Side-chain chemistry at an antibody interface with MW0995

The site posed a mixed chemical problem. Its helices placed acidic side chains, which need water or polar partners, beside methionines, leucines and aromatic rings, which favor burial. A binder had to cover the oily patches without stranding the charges. The target was the UPF0358 protein MW0995 of Staphylococcus aureus, and the binder was an antibody Fv.

Target sequence: MAKQATMKNAALKQLTKDADEILHLIKVQLDNLTLPSCPLYEEVLDTQMFGLQKEVDFAVKLGLVDREDGKQIMLRLEKELSKLHEAFTLV

Starting design: VH: QVQLQQWGAGLLKPSETLSLTCAVYGGFGFLVVYSWIRQPPGKGLEWIGEIMHLGSTKYNPSLKSRVTMSVDTSKNQFSLKVSSVTAADTAVYFCARGALLTPSLTVWGKGTTVTVSS VL: QSVLTQPPSASGTPGQRVSISCSGSSSNIGRRYVWWYQQLPGTAPKLLIFFNNNRPSGVPDRFSGSKSGTSASLAISGLRSEDEADYYCAAYDVSLKATVFGTGTKVTVL

Computed backbone of the complex, before any changes:
């Protein structure tokens, strides 16, 4: 008999892991900042964010993750993107 | 490709709340910044603030106590509210969209004239 | 007063070179990149220069930007009648944690 709470914990854990991988990419760029930014990097990062948003949407539709918890996963990444945005203004 | 359409009330009385909306056509993105800029008659540009796709904001410190920005991702819209308006808030208000990592405001709305009467 | 100061006006005859200064401080231009915007009469601003001296696609090479210390400059070589507009510098200010625009310069073609 599968435990629904176990499936919900596994879904949130997996989404957090996938978010952490994107976060690592952002933090590596923050530590190795070069300007002007490469347009390919922006396109790749936007694609990764879109993919994660689709994973979150899927988990929410299945009732495995609350809508607010899914939003907070994405917001954590946006806060780091905001730091990267500010860093690209440095000379 | 990306286009901005903006609207909102153009004539206000002192103490009212200014409310403007900007629709984004051609897609929202995570690596973009949405901004509001205003220009009083015959004067220069003043940056009001910016908001990211999921709601992170930065505001001009001189306006911060009166300014709220929001984003509605279901409608691909972002909005500005300025509370407690005075004649000093009379201006053309522009919405704009720029790239997050090469921060420049590359797409601008046509502007909305807001007049605060006495 | 204004964080980024520009002369209120500049003028030249067709074919001349016009330069516009933008005076800032160590909290903005001294530590951050400069942008320039062109605003033709009755229109929204348009990005002209980014990252001090780069032109977006479609901006003629007679527009050039430079930066030295806490000041920046926009130069228009081969001045044309269609260059008659208002020009604004912009930069991020680290103390204000905000984008600031310059006071603006009206360029007149005589």
């Amino acid at each position: 008999m599968a435990k629904q709470a176990t499936m919900k914990n596994a879904a949130l854990k997996q989404l957090t892991k996938d978010a952490d991988e994107i976060l690592h990419l952002i933090k590596v760029q923050l530590d190795n900042l070069t300007l002007p930014s490469c347009p390919l990097y922006e396109e790749v990062l936007d694609t990764q964010m879109f993919g994660l948003q689709k994973e979150v949407d899927f988990a929410v539709k299945l009732g495995l993750v609350d809508r607010e918890d899914g939003k907070q996963i994405m917001l954590r990444l946006e806060k780091e993107l905001s730091k990267l945005h500010e860093a690209f203004t440095l000379v | 490709q990306v286009q901005l359409q903006q609207w909102g009330a153009g004539l206000l009385k002192p103490s009212e709340t200014l409310s403007l909306t900007c629709a984004v056509y051609g897609g929202f993105g995570f690596l973009v910044v949405y901004s509001w800029i205003r220009q009083p008659p015959g004067k220069g540009l003043e940056w009001i603030g910016e908001i990211m796709h999921l709601g992170s904001t930065k505001y001009n410190p001189s306006l911060k106590s009166r300014v709220t920005m929001s984003v509605d991702t279901s409608k691909n819209q972002f909005s500005l509210k300025v509370s407690s308006v005075t004649a000093a808030d009379t201006a053309v208000y522009f919405c704009a969209r720029g790239a997050l990592l090469t921060p420049s405001l590359t797409v601008w709305g046509k502007g909305t004239t807001v007049t605060v009467s006495s | 007063q204004s964080v980024l100061t520009q002369p209120p006006s500049a003028s030249g005859t067709p074919g001349q070179r016009v330069s516009i200064s933008c005076s800032g401080s160590s909290s903005n231009i001294g530590r951050r990149y400069v942008w320039w915007y062109q605003q033709l009469p009755g229109t929204a601003p348009k990005l002209l220069i980014f990252f001090n001296n780069n032109r977006p696609s479609g901006v003629p090479d007679r527009f050039s930007g430079s930066k030295s210390g806490t000041s920046a400059s926009l130069a228009i070589s081969g001045l044309r009648s269609e260059d008659e507009a208002d020009y604004y510098c912009a930069a991020y200010d680290v103390s204000l944690k905000a984008t600031v625009f310059g006071t603006g310069t009206k360029v007149t073609v005589l």

All structures and binding outcomes described here were computational estimates, and none was measured. Binder residues carry the prefix HC (heavy chain) or LC (light chain), and unprefixed residues belong to the target. Numbering is sequential along each chain and follows no antibody scheme.

At the start, CDR-H1 lay near D46 and F50, CDR-H2 gathered around E78, CDR-H3 reached H85 and F88, and the light chain met the target's C-terminal residues. Each step was compared with the parent, meaning the best design up to that point.

1. HC L54R replaced a CDR-H2 leucine that lay against M74 and E78 and hydrogen-bonded to E78 through its backbone. The substitution was predicted to be tolerated, and the parent was kept. Arginine preserved those contacts and added a salt bridge to E78 and a hydrogen bond to Q53. HC F30, however, lost its contacts with D46, M49 and M74, which may have cancelled the gain.

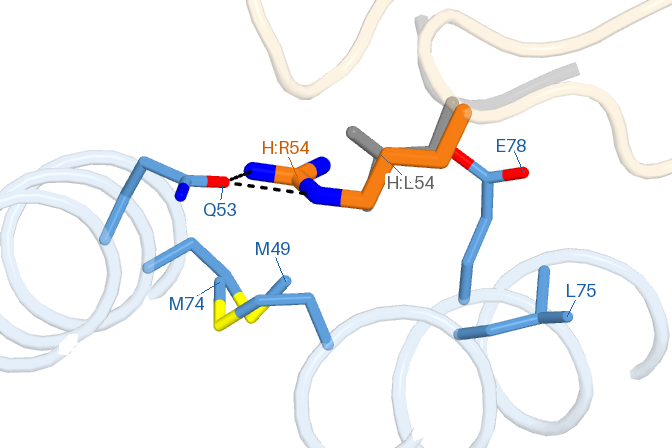
HC L54R near Q53, M74 and E78, with the old side chain gray, the new one orange and target residues blue, as in all close-ups. Throughout, dashed lines are the polar contacts of just the one model drawn; the description keeps to bonds found in a majority of the models.

2. HC F30M, HC V33N and LC R32I were made together. The phenylalanine had touched M49, F50, Q53 and M74, the valine H85, and the arginine T89 and L90. The variant scored below the parent and was dropped. Asparagine formed a hydrogen bond to H85, but methionine missed M74 and isoleucine gave up a hydrogen bond to T89. Either loss could have mattered, and their effects could not be separated.

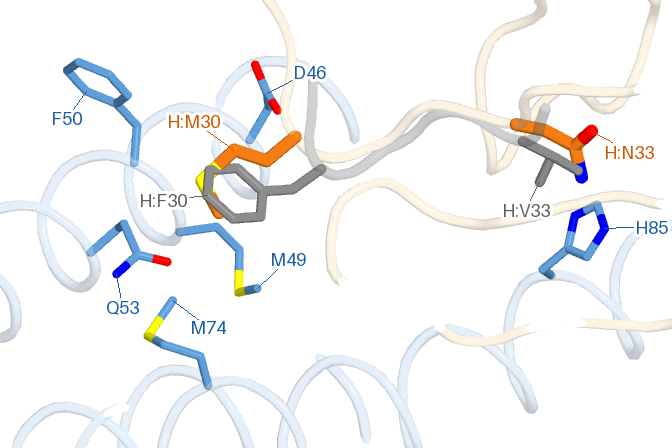
HC F30M and HC V33N with M49, F50, M74 and H85.

3. HC L101R changed a CDR-H3 leucine nestled among Y41, E42, L84 and F88. The result was expected to be a slightly weaker binder and was not kept. Arginine left that cluster and hydrogen-bonded to S37 and the backbones of L33 and L35. These polar contacts apparently did not quite repay the lost hydrophobic packing.

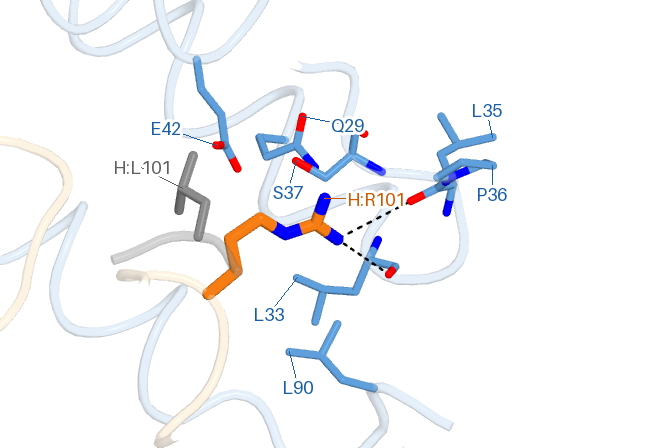
HC L101R near L33, L35, S37 and E42.

4. HC L31K altered a CDR-H1 leucine that rested on L45 and D46. It was predicted to be slightly advantageous, and this variant became the parent. Lysine made a salt bridge with E43, stayed against D46 and added a backbone hydrogen bond to it. A positive charge probably suited this acidic patch, although the L45 contact disappeared, as did that between HC F30 and Q53.

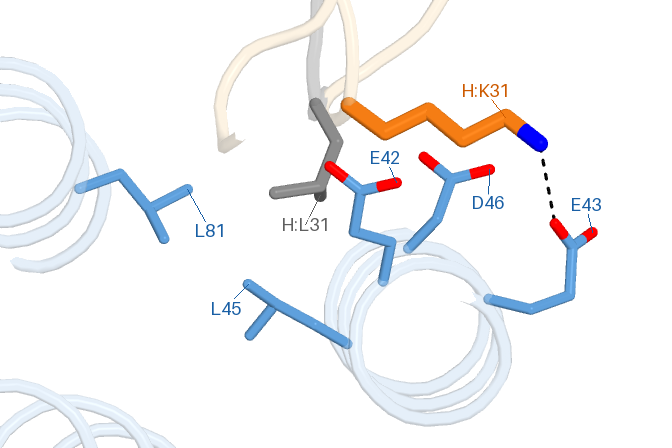
HC L31K beside E43, L45 and D46.

5. HC M52H exchanged the CDR-H2 methionine that fitted against E78, L81 and S82. The variant scored far below the parent and was discarded. Its complex could not be modelled reliably, so no new contacts could be assigned. A rigid, polar ring may have been a poor match for a space filled by a flexible, nonpolar chain.

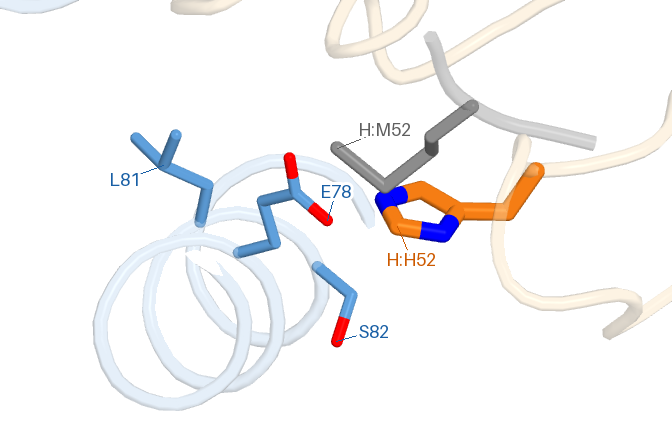
HC M52H with E78, L81 and S82.

6. HC G29Y, HC E50N and HC S56Y were combined. The glycine had grazed D46, while the glutamate had hydrogen-bonded to H85 and the serine to E78. The set was computed to be neutral, leaving the parent in place. HC Y29 leaned on D46 and HC Y56 spread over E78, K79 and S82, but the side-chain hydrogen bonds to H85 and E78 were gone. Added packing plausibly balanced the lost polar contacts.

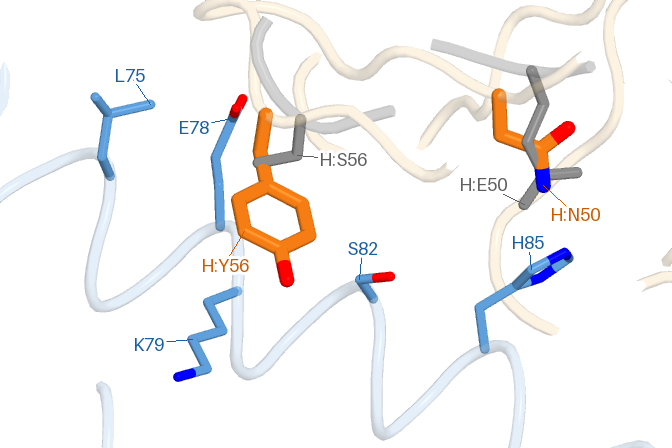
HC S56Y and HC E50N near E78, K79, S82 and H85.

7. LC R32S shortened a CDR-L1 arginine that, in this parent, lay across T89 and L90. The substitution was computed to be favorable and was carried forward. Serine hydrogen-bonded to the backbone of T89, and LC V94 gained contact with L90, though HC K58 lost a salt bridge to E86. A small hydroxyl group probably fitted this stretch of backbone better than a long, mobile cation.

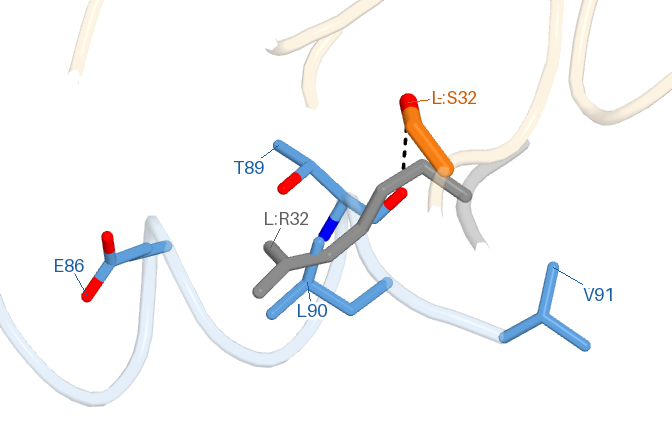
LC R32S beside T89, L90 and V91.

8. LC Y33T replaced the neighboring tyrosine, which covered T89, L90 and V91 and shared a backbone-to-backbone hydrogen bond with T89. It scored level with the parent and was not adopted. Threonine retained that bond and the V91 contact, and made a second hydrogen bond to the T89 backbone. The extra bond may have compensated for the smaller contact surface.

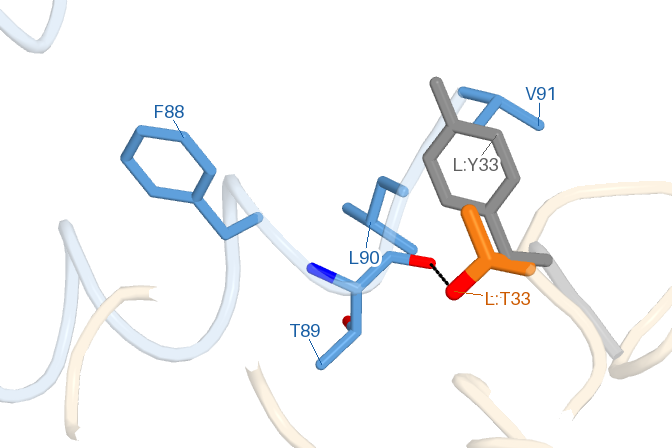
LC Y33T with F88, T89, L90 and V91.

9. HC H53M, HC S56T and HC P103G came as a group. The histidine and serine had hydrogen-bonded to E78, and the CDR-H3 proline had rested on H85, F88 and T89. The group was predicted to be tolerated, and the parent stood. The bonds to E78 survived and methionine reached F50, whereas glycine kept only a faint contact with H85. The effects may have been individually small or may have offset one another.

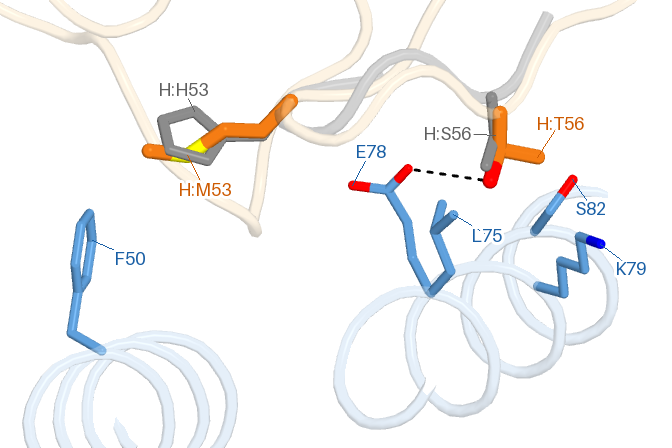
HC S56T and HC H53M near F50 and E78.

10. HC M52S put serine in place of the methionine lying against E78, L81 and S82. This was predicted to be severely damaging, and methionine was retained. No trustworthy arrangement of the complex emerged, so the explanation remained tentative. Since both a small polar residue and histidine fared badly, the position probably needed methionine's combination of reach, flexibility and nonpolar surface.

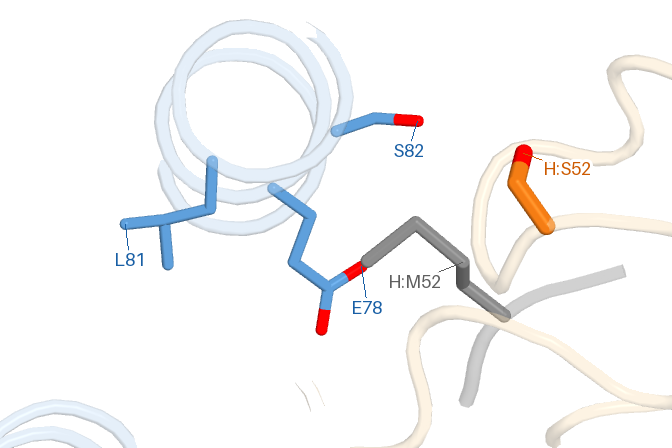
HC M52S with E78, L81 and S82.

11. HC H53R changed a CDR-H2 histidine whose only clear contact was a backbone hydrogen bond to E78. The predicted effect was negligible, so the parent remained. Arginine kept the bond and touched F50, while HC K31 lost packing against E43 and its backbone bond to D46. Reaching F50 did not appear sufficient for a gain.

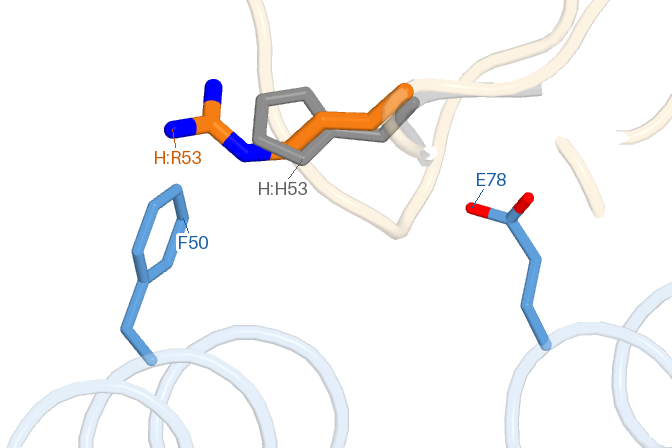
HC H53R beside F50 and E78.

12. HC P103G, now alone, removed the proline ring that sat against H85, F88 and T89. The variant scored about the same as the parent and was set aside. Glycine only brushed H85, but LC Y33 and LC F51 came into contact with F88. Those aromatic neighbors may have made up for the missing ring.

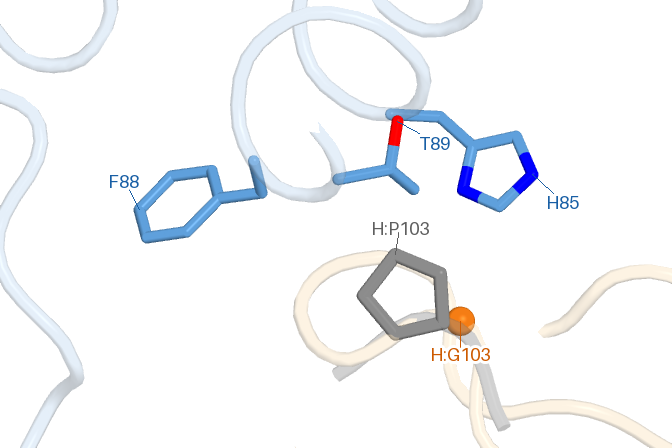
HC P103G near H85, F88 and T89.

13. HC F30V replaced the CDR-H1 phenylalanine that spanned M49, F50 and M74. The variant was expected to be a weaker binder and was rejected. Valine held the backbone hydrogen bond to D46 and touched D46 and M49, but reached neither F50 nor M74. It was probably too short to cover this hydrophobic patch.

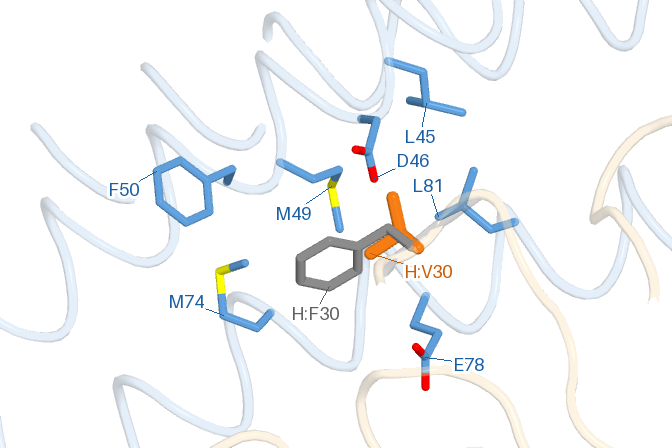
HC F30V with D46, M49, F50 and M74.

14. HC H53N placed asparagine where histidine had bonded to E78 through its backbone. It was computed to be neutral, and the parent was unchanged. The bond persisted, although HC F30 slipped away from M74. Taken with the arginine result, this suggested a permissive position, as is common when the main chain supplies the contact.

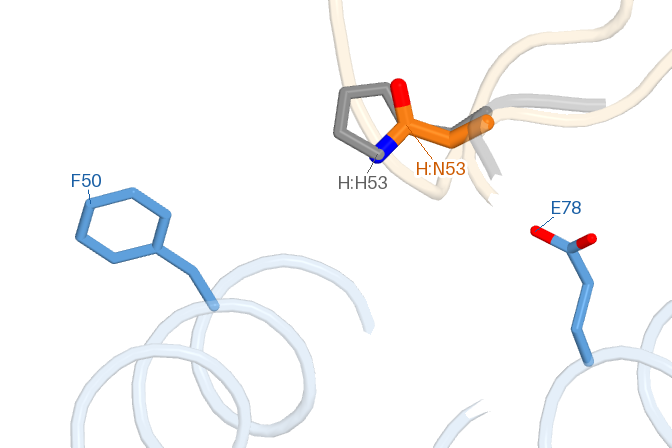
HC H53N beside F50 and E78.

15. LC Y92H exchanged a CDR-L3 tyrosine that hydrogen-bonded to E86 and lay against E86 and T89. The substitution was predicted to be tolerated but was not carried forward. Histidine reproduced all of these contacts. A flat ring bearing a hydrogen-bond donor seemed to serve in either form.

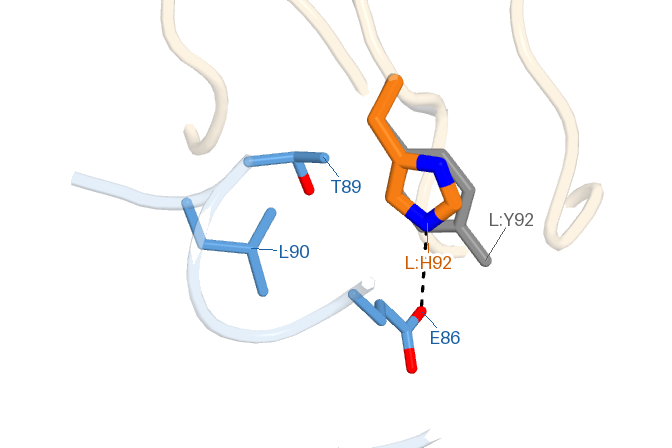
LC Y92H near E86, T89 and L90.

16. HC F30I substituted isoleucine for the phenylalanine that contacted M49, F50 and M74 and bonded through its backbone to D46. It was computed to be unfavorable, and phenylalanine stayed. Isoleucine touched only M49, and the adjacent HC K31 switched its salt bridge from E43 to D46. As with valine, hydrophobicity alone seemed insufficient, probably because a beta-branched chain lacked the ring's reach and breadth.

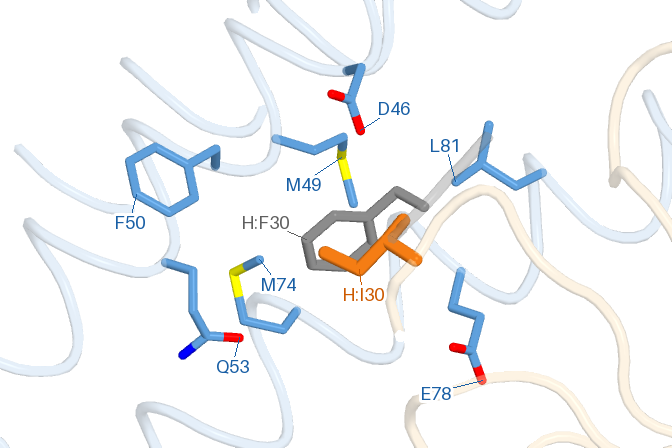
HC F30I with D46, M49, F50 and M74.

17. HC H53M, HC S56T and HC A99P were introduced together. The histidine and serine had hydrogen-bonded to E78, and the CDR-H3 alanine had only skimmed E42 and H85. The variant was expected to be a stronger binder and became the parent. Methionine added contact with F50, threonine maintained the bonds to E78, and proline scarcely met H85. Proline may have stiffened CDR-H3 in a useful shape, since the other two substitutions had brought no net gain alongside HC P103G in step 9. It was never tested alone, however, and the contacts did not settle the cause.

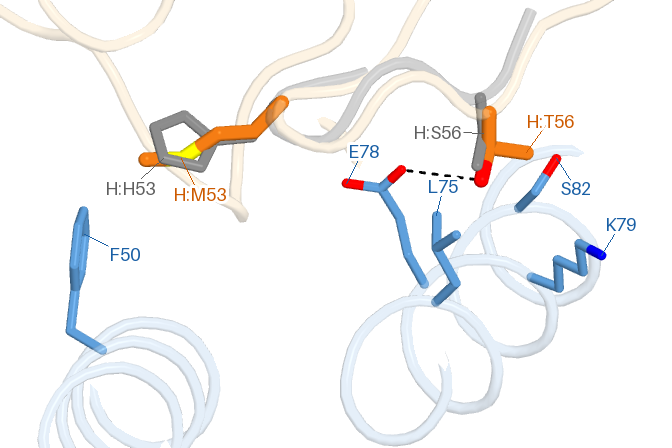
HC S56T and HC H53M with F50, E78 and S82.

18. HC G29S, HC L100P and HC P103G were applied at once. The glycine had lain at the edge of D46 and F50, the leucine had touched L81 and H85, and the proline had met H85, F88 and T89. The combination was predicted to be damaging and was dropped. Serine hydrogen-bonded to D46, but both CDR-H3 positions lost their packing, and HC K31 lost its salt bridge. HC P100, which had no amide hydrogen, also lacked leucine's backbone bond to H85. Looser contact around H85 was a plausible cause, though no single substitution could be blamed.

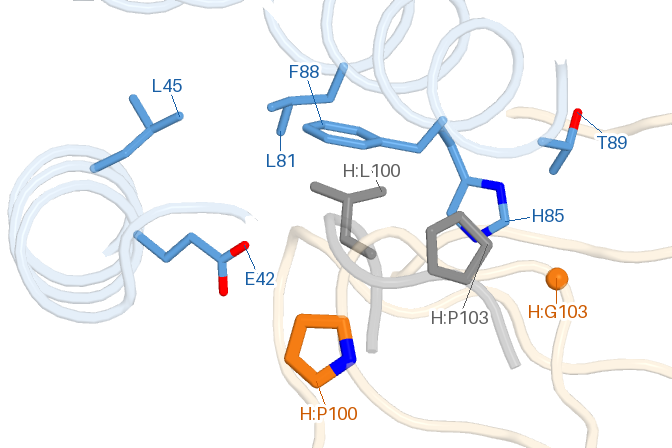
HC P103G and HC L100P near L81, H85, F88 and T89.

19. LC S32Q lengthened the serine that hydrogen-bonded to the backbone of T89. The variant scored below the parent, so serine was kept. Glutamine bonded to T89 and touched L90, while LC V94 lost its own contact with L90. Because the heavy chain gained contacts, the interface changes did not fully explain the result. Still, serine's predicted advantage over both glutamine and arginine suggested that a short side chain fitted best.

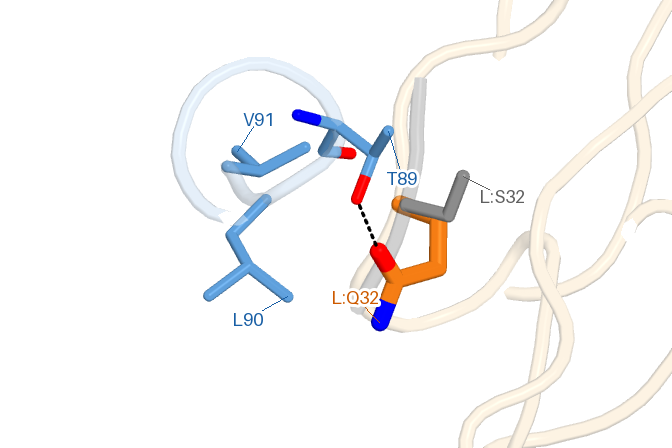
LC S32Q beside T89, L90 and V91.

The best design overall was the one from step 17, carrying HC L31K, HC H53M, HC S56T, HC A99P and LC R32S. It scored far above the starting design, and its interface was predicted with confidence.

Final design: VH: QVQLQQWGAGLLKPSETLSLTCAVYGGFGFKVVYSWIRQPPGKGLEWIGEIMMLGTTKYNPSLKSRVTMSVDTSKNQFSLKVSSVTAADTAVYFCARGPLLTPSLTVWGKGTTVTVSS VL: QSVLTQPPSASGTPGQRVSISCSGSSSNIGRSYVWWYQQLPGTAPKLLIFFNNNRPSGVPDRFSGSKSGTSASLAISGLRSEDEADYYCAAYDVSLKATVFGTGTKVTVL

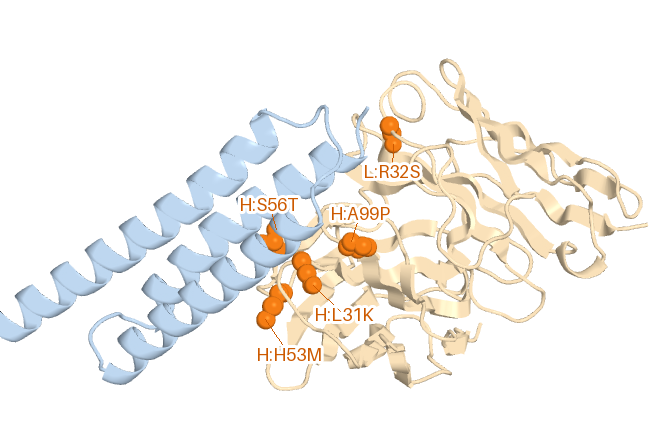
The whole final complex, with the target pale blue, the binder pale orange and the side chains that differ from the start as orange spheres.

For this target, the predictions favored nonpolar side chains of the right shape on the helices. The clearest preferences were methionine at HC 52, against E78, L81 and S82, and phenylalanine at HC 30, across M49, F50 and M74. Leucine was mildly preferred to arginine at HC 101, near Y41, L84 and F88. HC L100 covered L81 and H85, though its contribution was never isolated.

Around that core, the predictions favored lysine at HC 31 beside E43 and D46, and a small hydrogen-bonding residue at LC 32 next to the T89 backbone. The best design also preserved the backbone bonds from CDR-H2 to E78 and from CDR-L1 to T89 and V91. HC M53, HC T56 and HC P99 were favored as a set, while HC 53, HC 54, HC 103, LC 33 and LC 92 each accepted single substitutions with little predicted change. The models argued against polar replacements at HC 52, beta-branched residues at HC 30, long side chains at LC 32, and combinations that stripped CDR-H3 of its contacts around H85.